Mutational analysis of a nanobody designed against RlpA

A phenylalanine, close to a histidine in the same loop, marked the site examined here, which also included strands and helices bearing several arginines. The target was the endolytic peptidoglycan transglycosylase RlpA of Ramlibacter cellulosilyticus, possibly a single domain of it. All structures and binding outcomes were computational predictions, with no measured affinities behind them.

Target sequence: MFMAFAAAQPLPDASTEQAQQVPSELGRGKATWYGAKFHGRRTSSGERFDMHAFTAAHETLPFGTLVRVRNPANGREVVVRINDRAPRLRDRIIDLSRAAASALGFVKAGQAQVVLVER

Starting nanobody sequence: QVQLQESGGGLVQAGGSLRLSCKASGIISRINIMTWYRQAPGKERELVALITSSGYTQTVDSVKGRFTISRDNVQNTVYLEMNNLKPEDTAVYYCNALDVESDDEYWGQGTQVTVSS

Backbone model:
């Protein structure tokens, strides 16, 4: 009794990597927020601050940079545009608009630990 | 007190379309964020799309180009227009309202979307 086999040889080419698509992490640290006191005032970029827009102040990131901000404690995230400057203050790495902080769930707490990810 | 009611879910074939609605009753601040979340069985709730009272929107990459969020302030209703549906879009879809001034947050009870292959 003969068994015929098809010689199906898989290609040795495993060129497609299965690496996770992980955008570059820009940093971890504390986020704070600013709101009504600054609403309508000019930011460092010259743009007027709108507390209802998803924007942020950062020490060094270029104005116009889009940053994904994740709150690991509750799994929420938003994308903000950098339009302002804030000096580093202890472990604070970003100062968010009130709207962004609200969407991330930390307005009442005043601060949260966040992960910044390149958009 | 704000109450949210989702509607428009159902069973649809892959490639089909659905339009979810979220009607808000009660008084929410004029400055607010309305968000659609979804939760598939055995998975954590995830953001799908949000819209602010000023009309700014964000959608997650996995549904970008297929889902559109919009709002009708006269009817106090937020919509999620879902096109080219895929089985991985199967989930309970939840509407969320966030009052930016009070930081109060409201959730609907969810509407099931099932996409068959």
């Amino acid at each position: 009794m003969f068994m015929a086999f098809a010689a199906a040889q898989p290609l040795p080419d495993a060129s497609t990597e299965q690496a996770q698509q992980v955008p570059s992490e820009l940093g971890r640290g504390k986020a704070t927020w600013y709101g009504a006191k600054f609403h309508g005032r000019r930011t460092s970029s010259g743009e007027r601050f709108d507390m209802h827009a998803f924007t942020a102040a950062h020490e060094t990131l270029p104005f116009g940079t889009l940053v994904r901000v994740r709150n690991p404690a509750n799994g929420r995230e938003v994308v903000v545009r950098i339009n302002d400057r804030a000096p580093r203050l202890r472990d604070r790495i970003i100062d968010l608009s009130r709207a962004a902080a609200s969407a991330l769930g930390f307005v009442k707490a005043g601060q949260a630990q966040v992960v910044l990810v390149e958009r | 007190q704000v109450q949210l009611q989702e509607s428009g879910g159902g069973l649809v074939q892959a490639g089909g379309s659905l339009r979810l609605s979220c009607k808000a009753s009660g008084i929410i601040s004029r400055i607010n964020i309305m968000t659609w979340y979804r939760q598939a069985p055995g998975k954590e709730r995830e953001l799908v799309a949000l819209i602010t009272s000023s009309g700014y929107t964000q959608t997650v990459d996995s549904v970008k180009g297929r889902f559109t969020i919009s709002r009708d302030n006269v009817q106090n209703t937020v919509y999620l227009e879902m096109n080219n549906l895929k089985p991985e879009d199967t989930a309970v879809y939840y509407c969320n309202a966030l009052d930016v001034e009070s930081d109060d947050e409201y959730w609907g009870q969810g509407t099931q979307v099932t996409v068959s292959s």

Residues were numbered sequentially along each chain, not by an antibody scheme, and all mutations were in the nanobody. Each variant was compared with the baseline, the best design up to that point. The starting design had no reliably modelled binding pose.

The first variant combined R30S in CDR1 with S102T in CDR3, where neither original residue had a defined contact. Predicted affinity was essentially unchanged. The pose remained uncertain, and the starting design stayed the baseline.

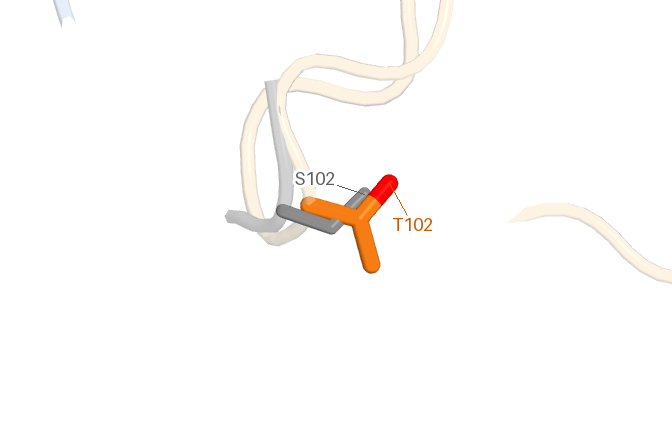
S102T, with no target residue near enough to draw; close-ups show old side chains in gray, new ones in orange and target residues in blue. Dashes in these pictures mark polar contacts in a single prediction; the text goes by what most predictions agree on, which may be fewer bonds.

I31M/L98E altered another CDR1 and CDR3 pair without known partners. This variant was predicted to bind more weakly. With no dependable pose, neither mutation could be singled out.

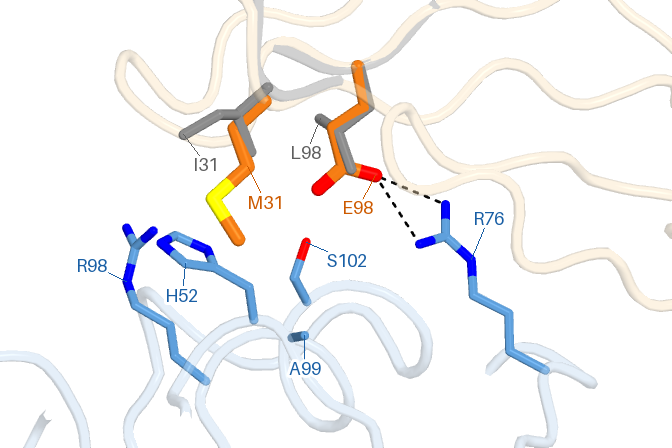
I31M/L98E near target H52, R76, R98, A99 and S102, with the old binder superposed on the new pose.

Q58V replaced a CDR2 glutamine whose contacts were likewise undefined. It was predicted to diminish binding, and the unsettled model offered no explanation.

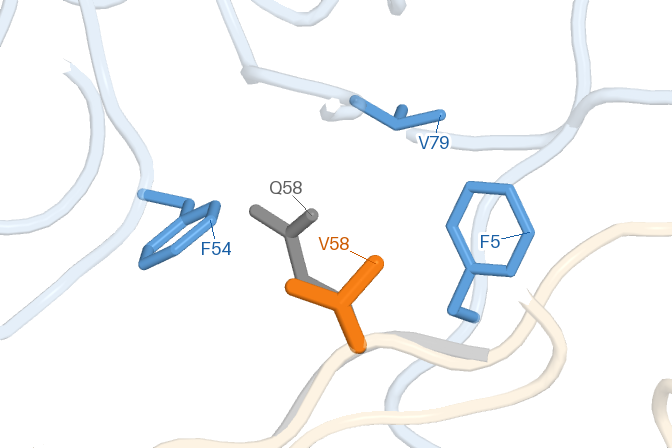
Q58V near target F5, F54 and V79, with the old binder superposed on the new pose.

I31V shortened the CDR1 isoleucine, which had no established partner. Predicted binding stayed about level. The valine lay against target H52, but this brought no evident advantage and the mutation was not kept.

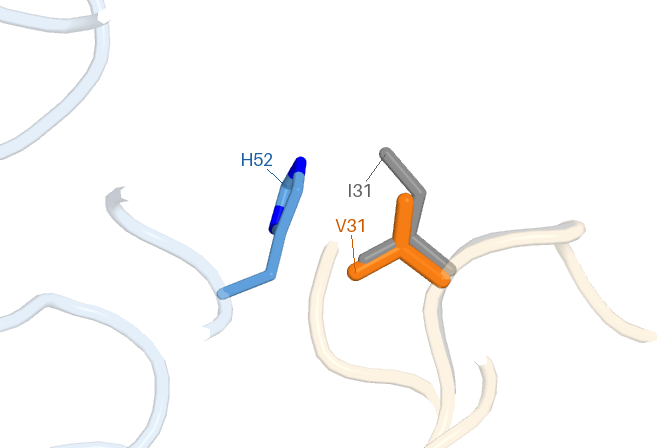
I31V beside target H52.

L98F put an aromatic ring in place of the CDR3 leucine, also without assigned contacts. Predicted affinity decreased, and again no trustworthy pose emerged to show why.

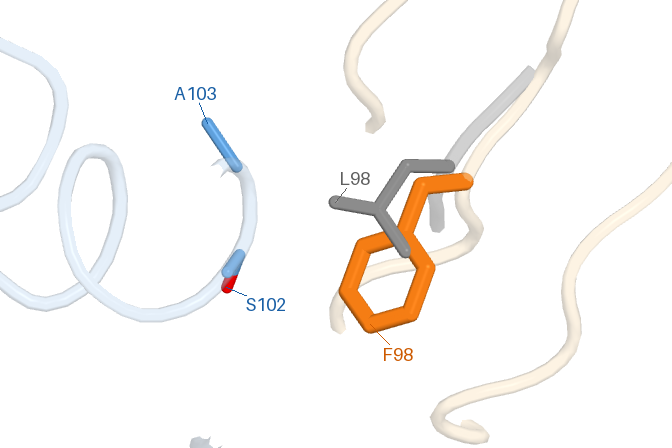
L98F near target S102 and A103.

L98I/E101M changed that leucine together with a CDR3 glutamate, neither yet placed against the target. The pair was predicted to boost binding greatly and became the baseline. In the pose now defined, nanobody I98 packed against S102 of a target helix, while M101 grazed target R98. Better nonpolar packing may have helped, but the credit could not be divided between the mutations.

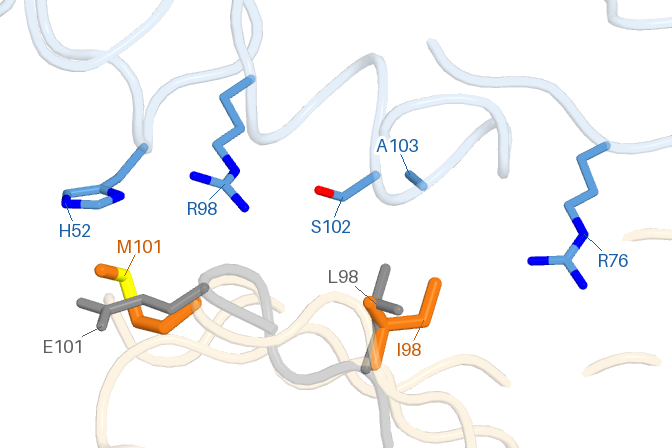
L98I/E101M with target H52, R76, R98, S102 and A103.

In this baseline, nanobody Q58 rested on target F54 and V79 and hydrogen-bonded to the V79 backbone. Q58S was expected to be a much weaker binder. The pose became unreliable, possibly because serine, although polar, was too short to reach the target strand.

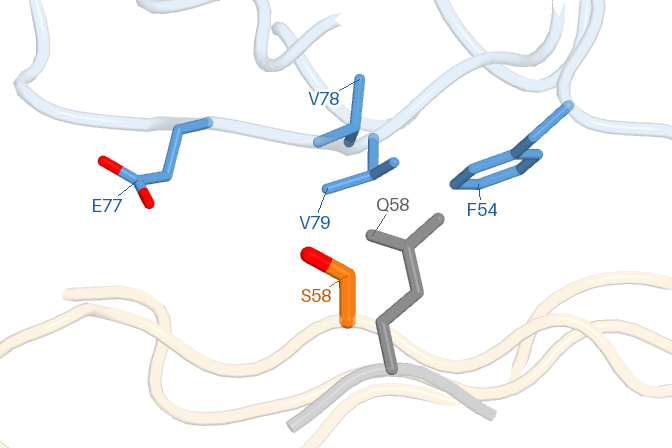
Q58S with target F54, E77, V78 and V79.

I98D introduced a carboxylate where isoleucine had packed against target S102. Predicted affinity fell sharply, and the model no longer settled on a pose. Together with the earlier L98F result, this suggested a preference for a compact aliphatic side chain.

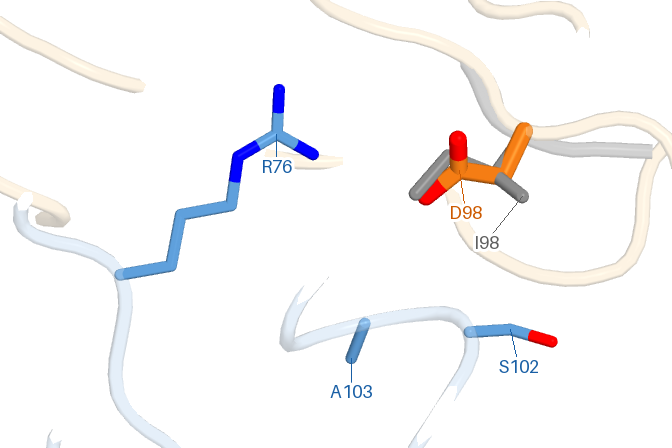
I98D superposed on the earlier pose, near target R76, S102 and A103.

Y56G removed a CDR2 tyrosine that leaned on target F54. The variant was predicted to bind more tightly and was carried forward. Glycine made no steady contact, but nanobody framework residue D61 gained a salt bridge with target R68, while nanobody D103 lost its packing on target K108. Removing the ring may have let the nanobody seat itself better against the strands.

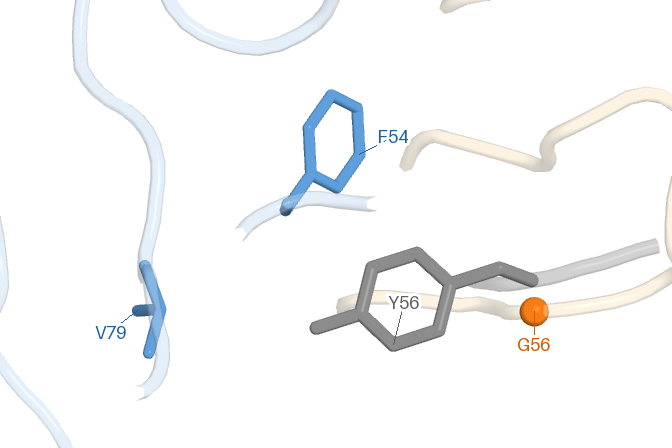
Y56G with target F54 and V79.

Q58A truncated the glutamine, which still touched target F54 and V79 and bonded to the V79 backbone. It was predicted to diminish binding severely. No reliable pose remained, consistent with a methyl group offering neither the reach nor the hydrogen bond.

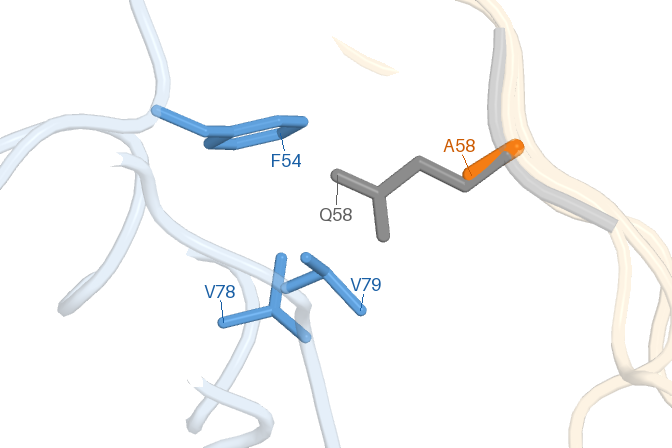
Q58A superposed on the earlier pose, near target F54, V78 and V79.

Q58I placed a larger hydrophobic side chain at those same contacts. This variant was predicted to bind far more weakly, and its pose was also undefined. Nonpolar bulk apparently could not substitute for an amide able to pair with the target backbone.

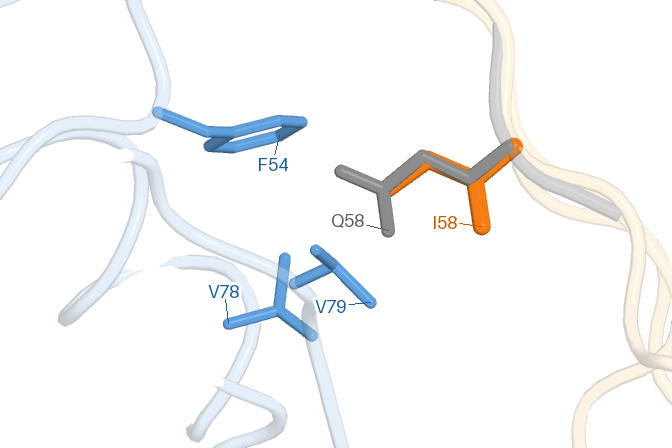
Q58I superposed on the earlier pose, near target F54, V78 and V79.

S102E changed a CDR3 serine that only brushed target R98. Predicted affinity increased, and the mutation joined the baseline. The glutamate also made only marginal contact with that arginine, while nanobody D103 regained its packing on target K108. Negative charge near these basic residues may have helped, although the glutamate formed no salt bridge.

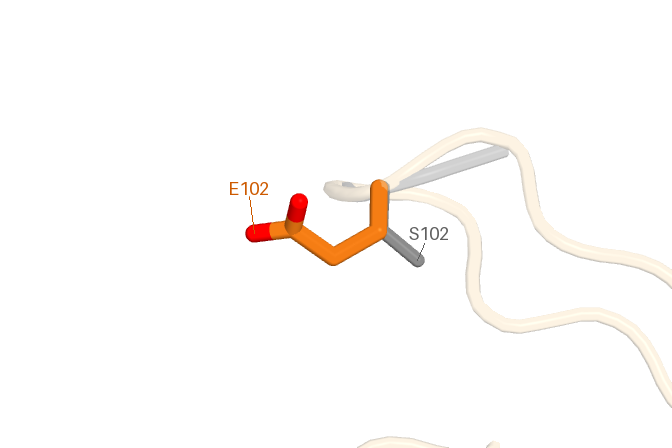
S102E, with no target residue near enough to draw.

D103E lengthened the neighbouring CDR3 aspartate, which lay against target V107 and K108. The result was expected to be a weaker binder. Yet glutamate kept both contacts and added a salt bridge to target R98 and a hydrogen bond to target S102, so the contacts did not account for the decline.

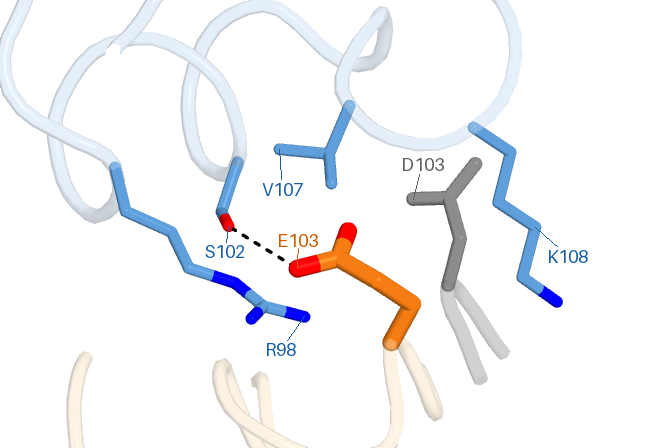
D103E with target R98, S102, V107 and K108.

Nanobody M101 by now packed on target M51 and H52, and its backbone hydrogen-bonded to target R98. M101Y was predicted to reduce binding substantially. Tyrosine preserved all these interactions, and nanobody Q58 regained a contact with target F54 that had lapsed. The contacts left the loss unexplained, though the rigid ring may have fitted poorly.

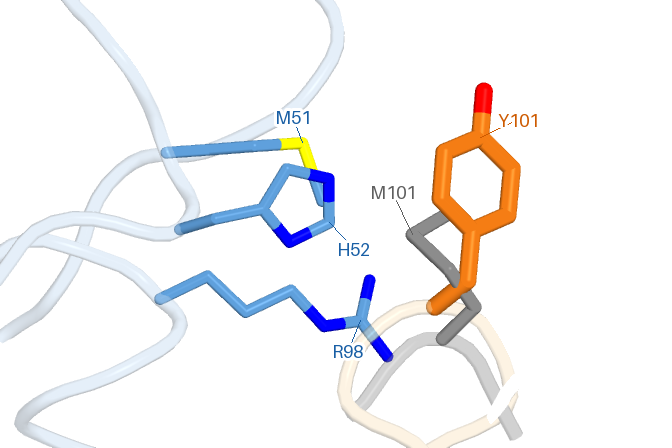
M101Y with target M51, H52 and R98.

Q58W/M101D replaced both the glutamine bonded to target V79 and the methionine lying on target M51 and H52. Predicted affinity decreased steeply, and no dependable pose was found. The earlier substitutions at position 58 cast suspicion on the tryptophan, but this variant alone could not separate the two mutations.

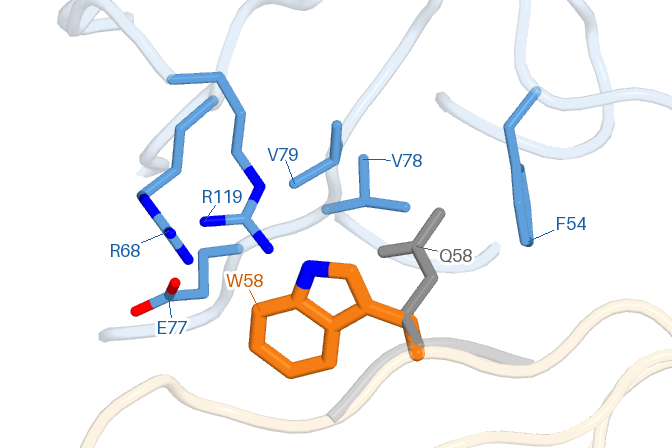
Q58W of the Q58W/M101D variant superposed on the earlier pose, near target F54, R68, E77, V78, V79 and R119.

D103L exchanged the aspartate on target V107 and K108 for a nonpolar residue of similar size. The variant was predicted to bind much more weakly and lacked a reliable pose. Given the glutamate result, this position seemed to favor a side chain both acidic and short, in keeping with the nearby lysine.

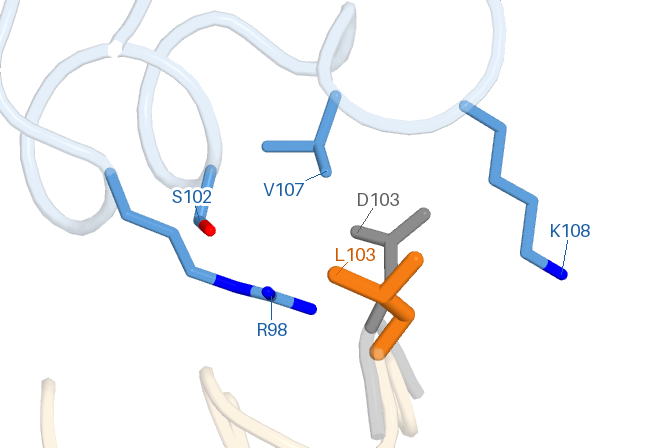
D103L with target R98, S102, V107 and K108.

L50V shortened a CDR2 leucine that packed on target F54. It was predicted to diminish binding. Valine still touched F54, as now did nanobody Q58, and nanobody N32 and S54 gained hydrogen bonds to target H52 and D50, respectively. However, nanobody L47 left target E77, M101 left target H52, and the salt bridge from D61 to target R68 disappeared. The shorter side chain probably shifted the nanobody into a less favorable position.

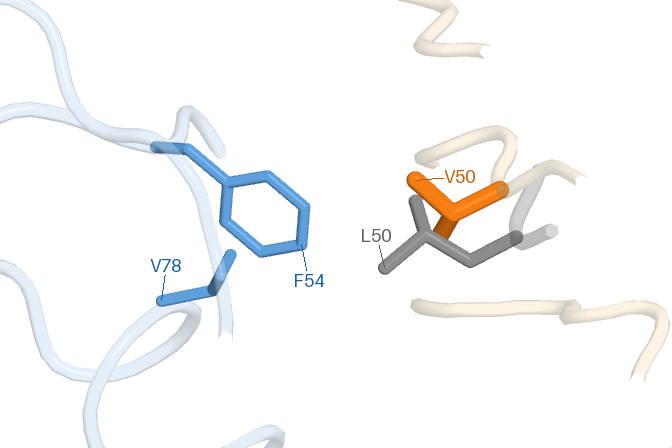
L50V with target F54 and V78.

M101D was then made alone, replacing the methionine that contacted target M51, H52 and R98. This variant was expected to be a stronger binder and was retained. Aspartate gave up target M51 but kept the H52 packing and the backbone bond to R98, and added a hydrogen bond to H52; nanobody D103 lost contact with target K108. A short polar partner appeared to suit the histidine better than methionine or tyrosine did. The result also pointed to Q58W as the damaging half of the earlier pair.

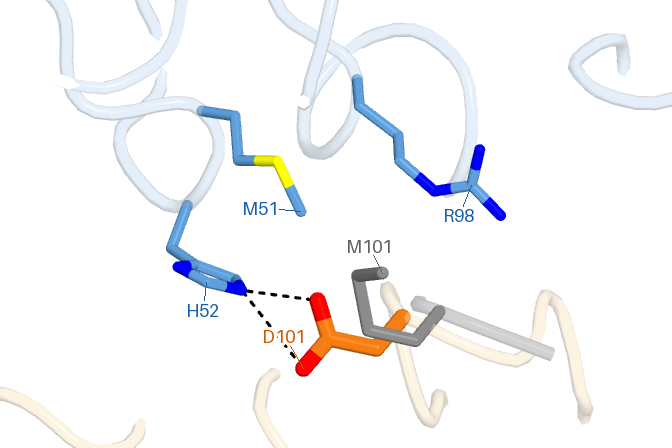
M101D with target M51, H52 and R98.

This last variant was the best overall, differing from the start by Y56G/L98I/E101D/S102E. It had a confidently modelled interface and was predicted to bind far more tightly than the starting design.

Final nanobody sequence: QVQLQESGGGLVQAGGSLRLSCKASGIISRINIMTWYRQAPGKERELVALITSSGGTQTVDSVKGRFTISRDNVQNTVYLEMNNLKPEDTAVYYCNAIDVDEDDEYWGQGTQVTVSS

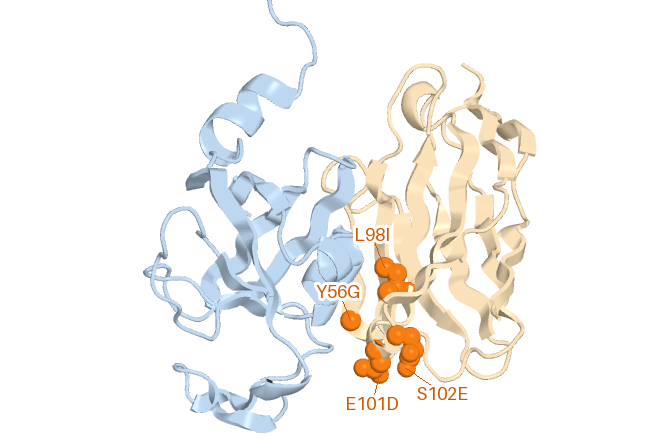
The final complex, with the target in pale blue, the nanobody in pale orange and side chains that differ from the start as orange spheres.

Taken together, the predictions favored covering target F54 with nanobody I33, L50 and T52, with leucine preferred to valine at 50 and glycine to tyrosine at 56. Along the target strands, they favored glutamine at nanobody position 58 to bond with the V79 backbone; no shorter, branched or aromatic replacement tried matched it. Nanobody L47 packed on target E77, and D61 and E105 formed salt bridges with target R68 and R76, respectively, although these three positions were not varied. Nanobody K64 remained near the like charge of target R119, an untested liability.

In CDR3, the predictions favored compact aliphatic residues against the target helix, with I98 on target S102 and the unvaried V100 on target H52, R98 and A99. An acidic stretch followed: D101 to hydrogen-bond with target H52, E102 near target R98, and D103 against target V107, while the backbone at 100 and 101 bonded to target R98. The models disfavored acidic or aromatic residues at nanobody position 98, tyrosine at 101, and glutamate or leucine at 103. Additional contacts alone were a poor guide to predicted affinity.